Engineer: A phenylalanine sits in a loop at the binding site of our target, haloacid dehalogenase-like hydrolase domain-containing protein 3 from Daphnia.

The target sequence is: MGYKLITFDFTGTLMRFRKPPTVQYENIARLYGIEIKNKKVFHDNFKKAFKTVNEVHPNFGASTNLHWTEWWLNVVKHTFISAGIHDSPNLDATSWHLIKLYGTTAGWEVVPGVERVLQSLKQKDKKIGIISNMDPRLENILQEAGLRHYFEFVLPSYEVKCVKPQSDIFRLALERYSLLCKENTKPEECCHIGDSYNEDYLGAVQSGWNAILVNKFSNSLNSSNWCANFEEFHDRLLDSLINKK

The starting minibinder, 65 residues long, is: MSMYVRYLVKEKGYTLKEALKKVAEILIEKGLVSKEDAEVMDMDDEDDLDYIISKNGDKADALLK

A model of the two together, with the target as the first chain:
Amino acid sequence: MGYKLITFDFTGTLMRFRKPPTVQYENIARLYGIEIKNKKVFHDNFKKAFKTVNEVHPNFGASTNLHWTEWWLNVVKHTFISAGIHDSPNLDATSWHLIKLYGTTAGWEVVPGVERVLQSLKQKDKKIGIISNMDPRLENILQEAGLRHYFEFVLPSYEVKCVKPQSDIFRLALERYSLLCKENTKPEECCHIGDSYNEDYLGAVQSGWNAILVNKFSNSLNSSNWCANFEEFHDRLLDSLINKK
Amino acid sequence: MSMYVRYLVKEKGYTLKEALKKVAEILIEKGLVSKEDAEVMDMDDEDDLDYIISKNGDKADALLK
Repeated sequence: MGYKLITFDFTGTLMRFRKPPTVQYENIARLYGIEIKNKKVFHDNFKKAFKTVNEVHPNFGASTNLHWTEWWLNVVKHTFISAGIHDSPNLDATSWHLIKLYGTTAGWEVVPGVERVLQSLKQKDKKIGIISNMDPRLENILQEAGLRHYFEFVLPSYEVKCVKPQSDIFRLALERYSLLCKENTKPEECCHIGDSYNEDYLGAVQSGWNAILVNKFSNSLNSSNWCANFEEFHDRLLDSLINKK
Repeated sequence: MSMYVRYLVKEKGYTLKEALKKVAEILIEKGLVSKEDAEVMDMDDEDDLDYIISKNGDKADALLK
């Protein structure tokens, strides 16, 4: 019997960056004649830039009518400018190159064990979707990775103007699913799987869903509600999603 | 990886953060983490610890054998 709807987070759950973002920033910048002196400081600059831009323009700009490309340009340029790099045509070229790169599998790789889980769920005719705090590039990344076909729907937060852990995004995902599949599915019949305790686990539970924390360790959650990786997930938890209830 | 982290917590009295840090240190010392990841790694940042261990976790299991 199992859950009627299973959803996955994207970043850090299904796919991850091939390299730390600031390593990739440096590699691309070098193509345009830009060098960074201190790698750890540059990494910290990125984290601060992301946080600052997100505080002013939540959800990639969706809440403040900023286009998501301008949102990312602000993050990238602030990261470099904080490191003493002048705003210039070369920084512009670097920034757009990076925005394009992270819209493709040149920036992303599939997390080990993910496709085996998705194949098993699909073979058992389970309906699955994606709920991600993400800009609109998500669809193309999934298509290039060969993963798009597993999902009934893909819901980036930018599209619906709300973010995890807000219950609204889980409600909207369930509404999207119910319309697409012509079902009246209840929150308790849903399970959300993701790598963030606050955004994924708590967000789903507080919305009346079931939840499993993956790619993390927990000393407080029951063993049925967390898993360190998708190989362990397949071996230990997958059957409970398919057969129980 | 999950077995070694659980071992350190359960059998050696480590807190979870201490166990994650210990495992990440072993992965770096053994050369199992890419140079690029090691160069930006902050051992006090839990997100960095999770990233390194998630990406390289299969290699930590070999250390138990």

Each mutant is compared with the reference, the best design so far. What does the binder replacement Gly57Glu do?

Analyst: All structures here, and all verdicts on whether binding rises, falls or holds, come from computation rather than measurement. With Gly57Glu, predicted affinity is higher. The glycine in helix 4 has no stable target contact, while glutamate hydrogen-bonds to target Asn229. Binder Met1 also gains contacts with target Lys216 and Ala228, and binder Ser2 and Val5 leave target Phe217, so the new bond may be only part of the reason. This mutant becomes the reference.

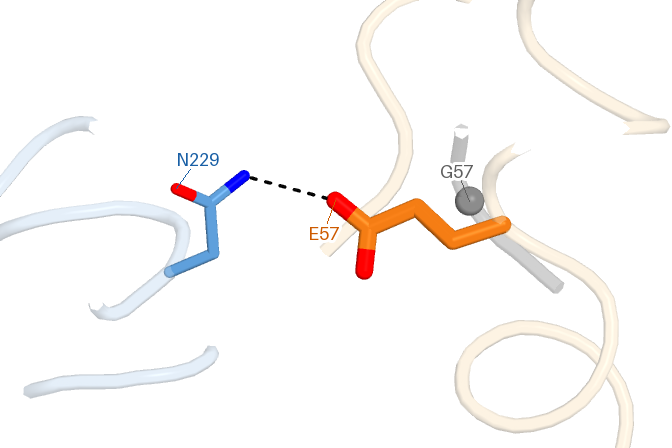
Gly57Glu beside target Asn229, with the old side chain gray, the new one orange and target residues blue. Throughout, dashed lines are the polar contacts of just the one model drawn; a bond that most other predictions lack is treated as absent in the text.

Engineer: What about Val40Phe, in binder helix 3?

Analyst: Predicted affinity is far lower. Valine nestles against target Pro20, Val23 and His43, and with phenylalanine no reliable binding arrangement emerges. The ring is probably too large for that space.

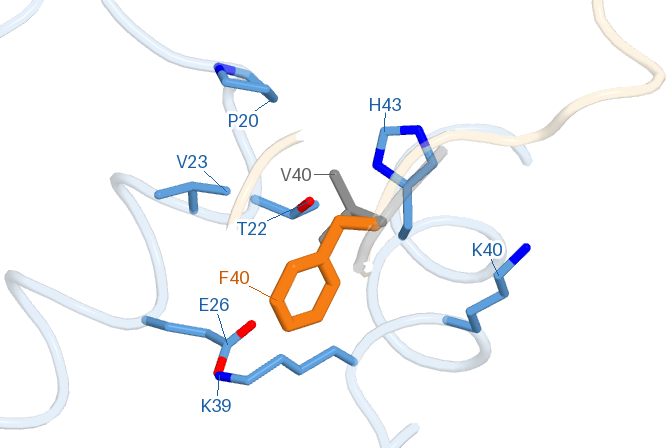
Val40Phe overlaid on the reference pose, near target Pro20, Val23 and His43.

Engineer: And Tyr51Leu, in helix 4?

Analyst: That gives much lower predicted affinity. Tyrosine hydrogen-bonds to the backbone of target Phe17, Arg18 and Lys19 while resting against Phe17, Lys19 and Pro20. The mutant cannot be placed with confidence, plausibly because leucine offers neither a hydroxyl nor a flat ring.

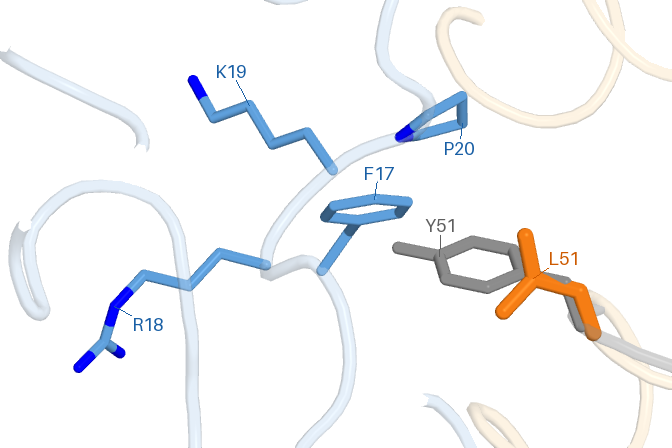
Tyr51Leu overlaid on the reference pose, with target Phe17, Arg18, Lys19 and Pro20.

Engineer: How does Lys10His fare in helix 1?

Analyst: Its predicted affinity is far lower. Both lysine and histidine lie against target Phe217, so the contacts do not explain the drop. Lysine stays.

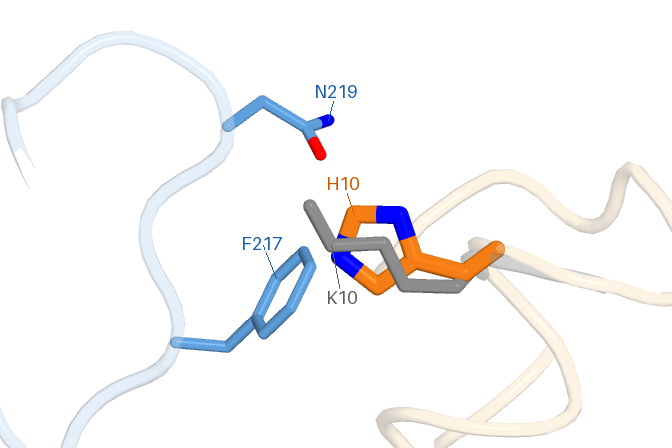
Lys10His beside target Phe217 and Asn219.

Engineer: What happens with Ser54Lys, in helix 4?

Analyst: The mutant has much lower predicted affinity. The serine's backbone hydrogen-bonds to target Arg16, whereas lysine leaves the binder's position uncertain. A long, positive side chain may be hard to accommodate near target Arg16 and Lys216.

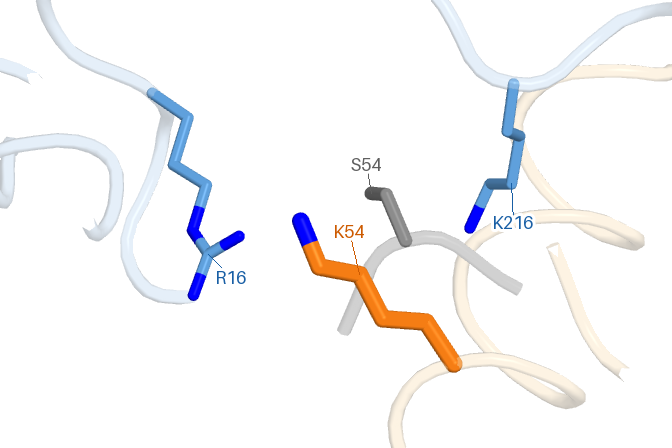
Ser54Lys with target Arg16 and Lys216.

Engineer: And next door, Lys55Leu?

Analyst: Here too, predicted affinity is far lower. Lysine forms a salt bridge with target Glu109, hydrogen-bonds to the backbone of Arg18 and lies along Arg16 despite their shared charge. Leucine's side chain can make neither polar interaction, which may be why no dependable complex is predicted.

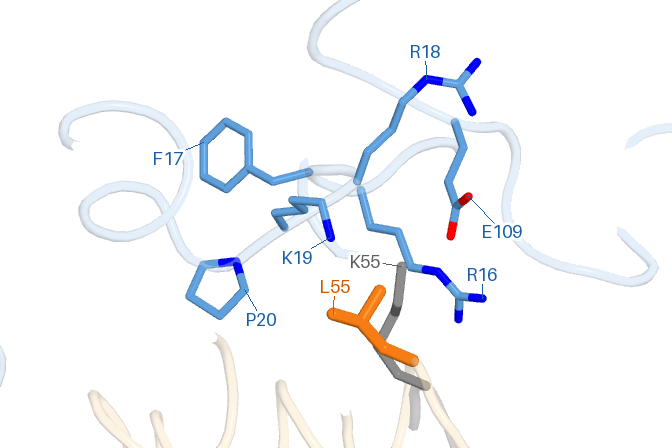
Lys55Leu among target Arg16, Arg18 and Glu109.

Engineer: What does Asp50Glu do, in the same helix?

Analyst: Predicted affinity is higher. Aspartate already forms a salt bridge with target Lys216, and glutamate keeps it while also packing against that lysine. The extra methylene seems to add contact without sacrificing the charge pair. Although binder Met1 loses touch with target Phe217, the new reference carries Glu50 along with Glu57.

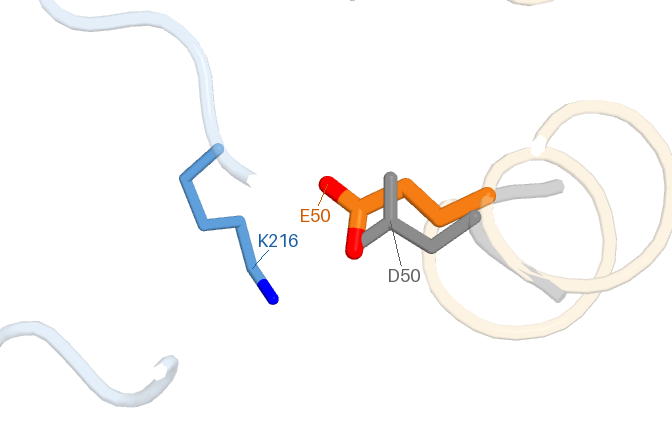
Asp50Glu beside target Lys216.

Engineer: How about Glu11Lys, in helix 1?

Analyst: Predicted affinity is essentially unchanged. Neither residue makes lasting contact with the target, which probably explains why reversing the charge matters so little. The reference keeps glutamate.

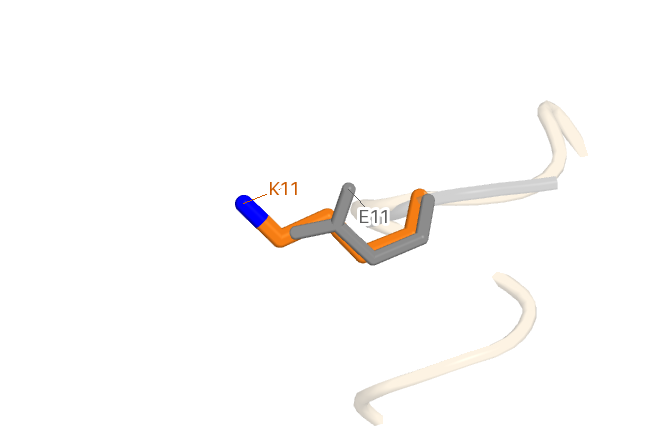
Glu11Lys, with no target residue close enough to be drawn.

Engineer: What comes of Glu36Met, in helix 3?

Analyst: Much lower predicted affinity. Glutamate pairs with the positive charge of target Lys19 and touches Val23, while the mutant has no clear placement. Methionine could supply nonpolar contact, but it has no charge to offer, and that may be the cost.

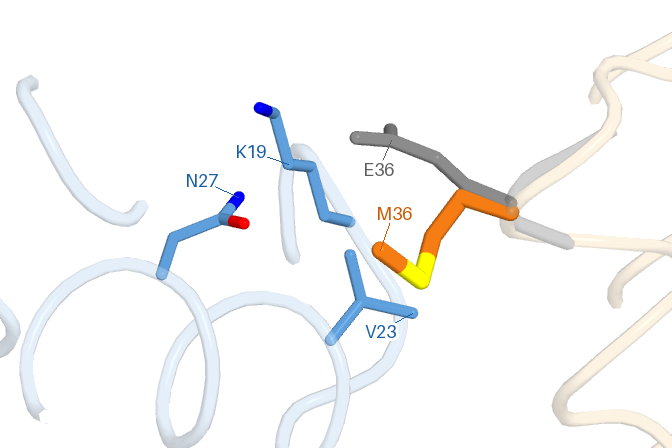
Glu36Met overlaid on the reference pose, near target Lys19, Val23 and Asn27.

Engineer: And Lys55Ile, in helix 4?

Analyst: Predicted affinity comes out far lower. No trustworthy arrangement takes the place of lysine's contacts with target Arg16, Arg18 and Glu109. Isoleucine and leucine fare alike, suggesting that hydrocarbon alone cannot stand in for lysine's charged tip.

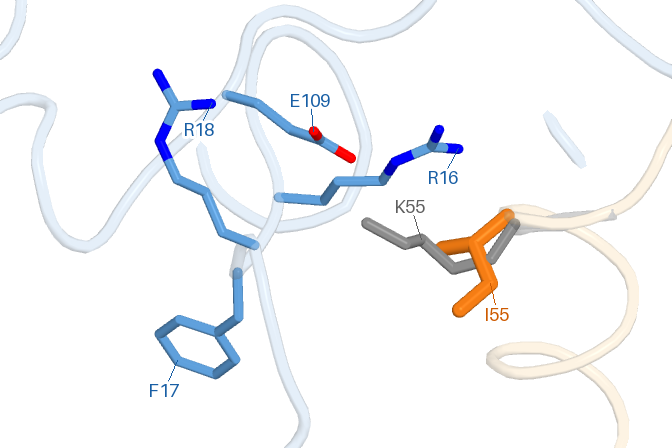
Lys55Ile overlaid on the reference pose, with target Arg16, Phe17, Arg18 and Glu109.

Engineer: What about Ser54Glu?

Analyst: It leaves predicted affinity much lower. Serine has its backbone bond to target Arg16, but the glutamate mutant's contacts cannot be assigned reliably. Since both a positive and a negative replacement do poorly, length or the cost of burying a charge may matter more than its sign.

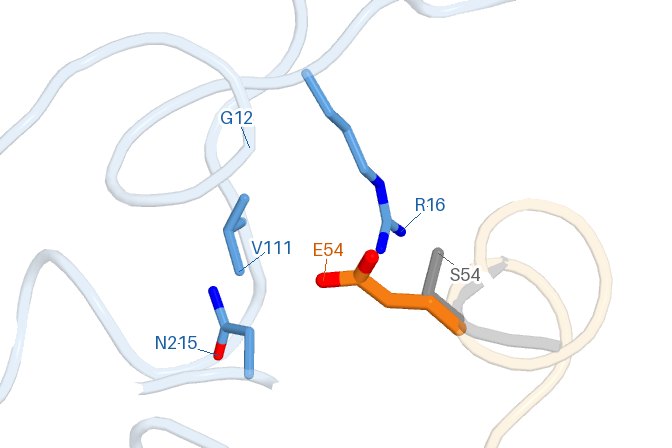
Ser54Glu overlaid on the reference pose, near target Gly12, Arg16, Val111 and Asn215.

Engineer: And Ser54Asn?

Analyst: With asparagine, predicted affinity is higher. The backbone bond to target Arg16 remains, and a hydrogen bond to the backbone of target Asn215 is added. Binder Tyr51 also regains packing against target Phe17, seen in an earlier reference. A compact, neutral amide apparently reaches a new partner without crowding the site. Asn54 joins Glu50 and Glu57 in the reference.

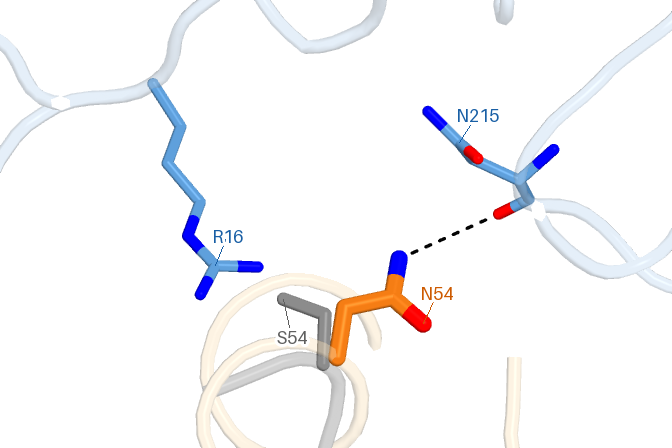
Ser54Asn with target Arg16 and Asn215.

Engineer: What does Met1Thr do at the binder's N-terminus?

Analyst: Predicted affinity is far lower. Methionine lies against target Lys216, Phe217 and Ala228, and its backbone hydrogen-bonds to that of Ala228. With threonine the complex is uncertain, perhaps because a short, branched side chain cannot cover the same surface.

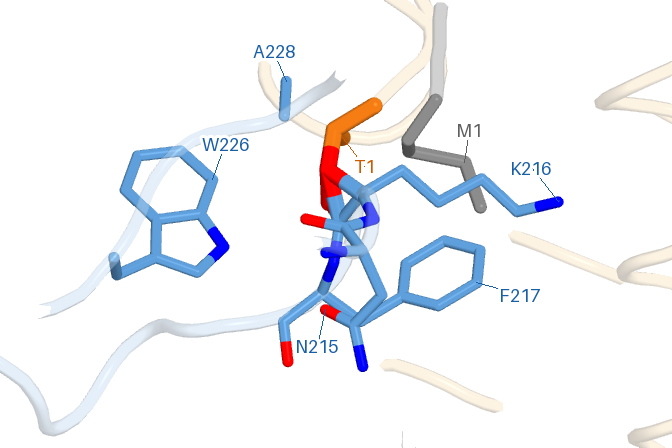
Met1Thr near target Lys216, Phe217 and Ala228.

Engineer: How does Val40Phe behave in the current reference?

Analyst: Once more, predicted affinity is much lower. Valine still sits against target Pro20, Val23 and His43, and phenylalanine again yields no convincing fit. The intervening helix 4 replacements do not appear to make room for it.

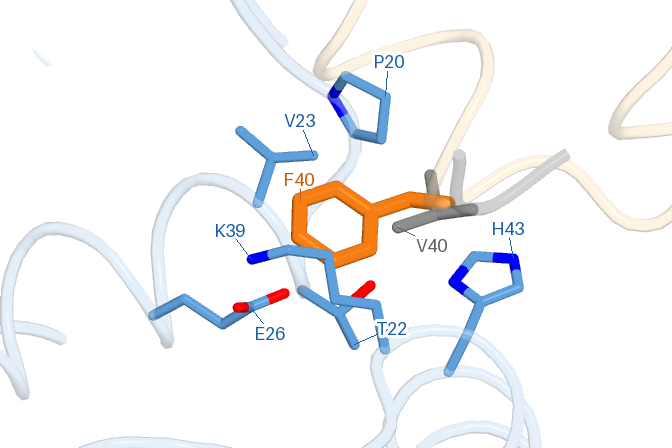
Val40Phe overlaid on the reference pose, among target Pro20, Val23, Lys39 and His43.

Engineer: What about Val9Ser, in helix 1?

Analyst: This replacement makes predicted affinity far lower. Valine presses against target Phe217, while the serine mutant has no well-defined position. A small polar side chain is likely a poor substitute for hydrophobic contact with that ring.

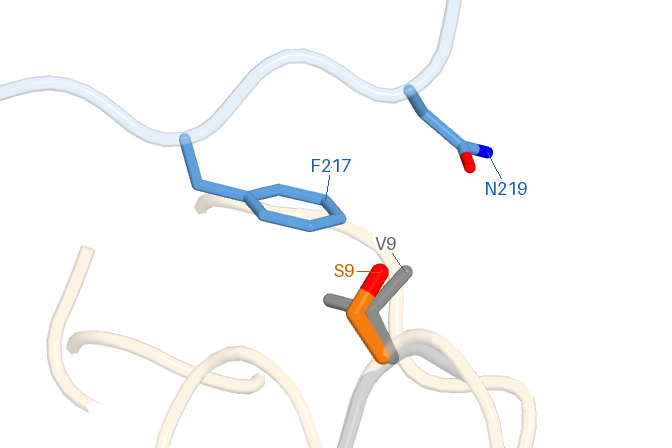
Val9Ser overlaid on the reference pose, beside target Phe217 and Asn219.

Engineer: And Met41Tyr, in the loop after helix 3?

Analyst: Its predicted affinity is much lower. Methionine hydrogen-bonds to target Lys40 through its backbone, and the mutant cannot be positioned reliably. Tyrosine has the same backbone, so that contact alone does not explain the result.

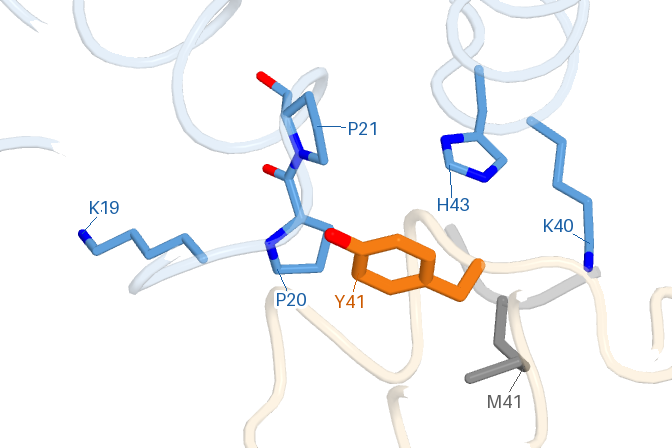
Met41Tyr overlaid on the reference pose, near target Pro20, Pro21, Lys40 and His43.

Engineer: What happens with Lys10Trp, in helix 1?

Analyst: Predicted affinity ends up far lower. In this reference, lysine touches target Phe217 and hydrogen-bonds to Asn219, whereas tryptophan gives no dependable complex. Together with the histidine result, this suggests that a slender, flexible side chain suits the spot better than a ring.

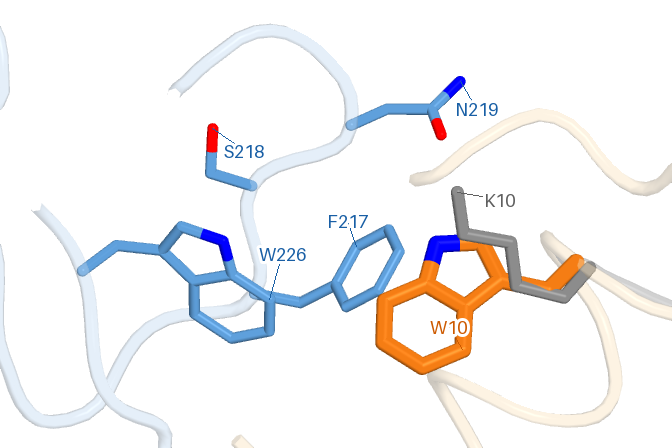
Lys10Trp overlaid on the reference pose, with target Phe217, Ser218, Asn219 and Trp226.

Engineer: Which design ranks highest overall?

Analyst: The one combining Asp50Glu, Ser54Asn and Gly57Glu. Its predicted affinity is far higher than the starting design's, and its interface is modelled with confidence.

Its sequence is: MSMYVRYLVKEKGYTLKEALKKVAEILIEKGLVSKEDAEVMDMDDEDDLEYIINKNEDKADALLK

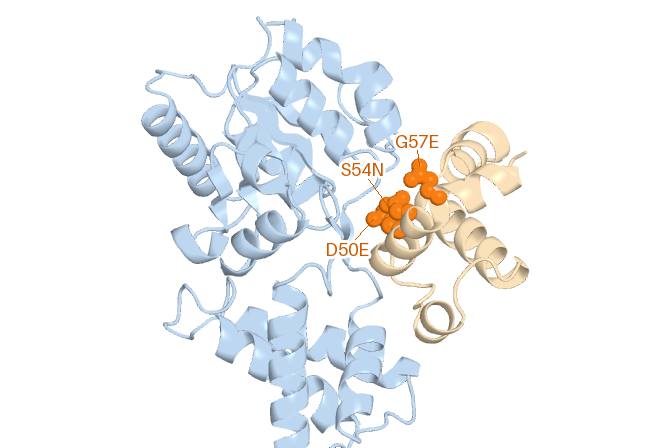
The whole final complex, with the target pale blue, the binder pale orange and side chains that differ from the start as orange spheres.

Engineer: So what does this target want from a binder?

Analyst: The predictions favor well-fitted polar contacts along binder helix 4: glutamate at 50 for target Lys216, tyrosine at 51 for the target backbone from Phe17 to Lys19, asparagine at 54 for target Asn215, lysine at 55 for target Glu109 and Arg18, and glutamate at 57 for target Asn229.

They also favor covering target Phe217 with binder Met1, Val9 and the long chain of Lys10, and setting a small hydrophobic residue, Val40, against target Pro20, Val23 and His43. In the binder, glutamate is preferred to methionine at 36, although its salt bridge is absent from the final model. Binder Asp42, Asp45 and Asp48 pair with target Lys47, but no mutant tests their contribution.

The replacements to avoid, by these predictions, are aromatic rings at binder positions 10, 40 and 41, long charged side chains at 54, purely aliphatic ones at 51 and 55, and small polar ones at 1 and 9.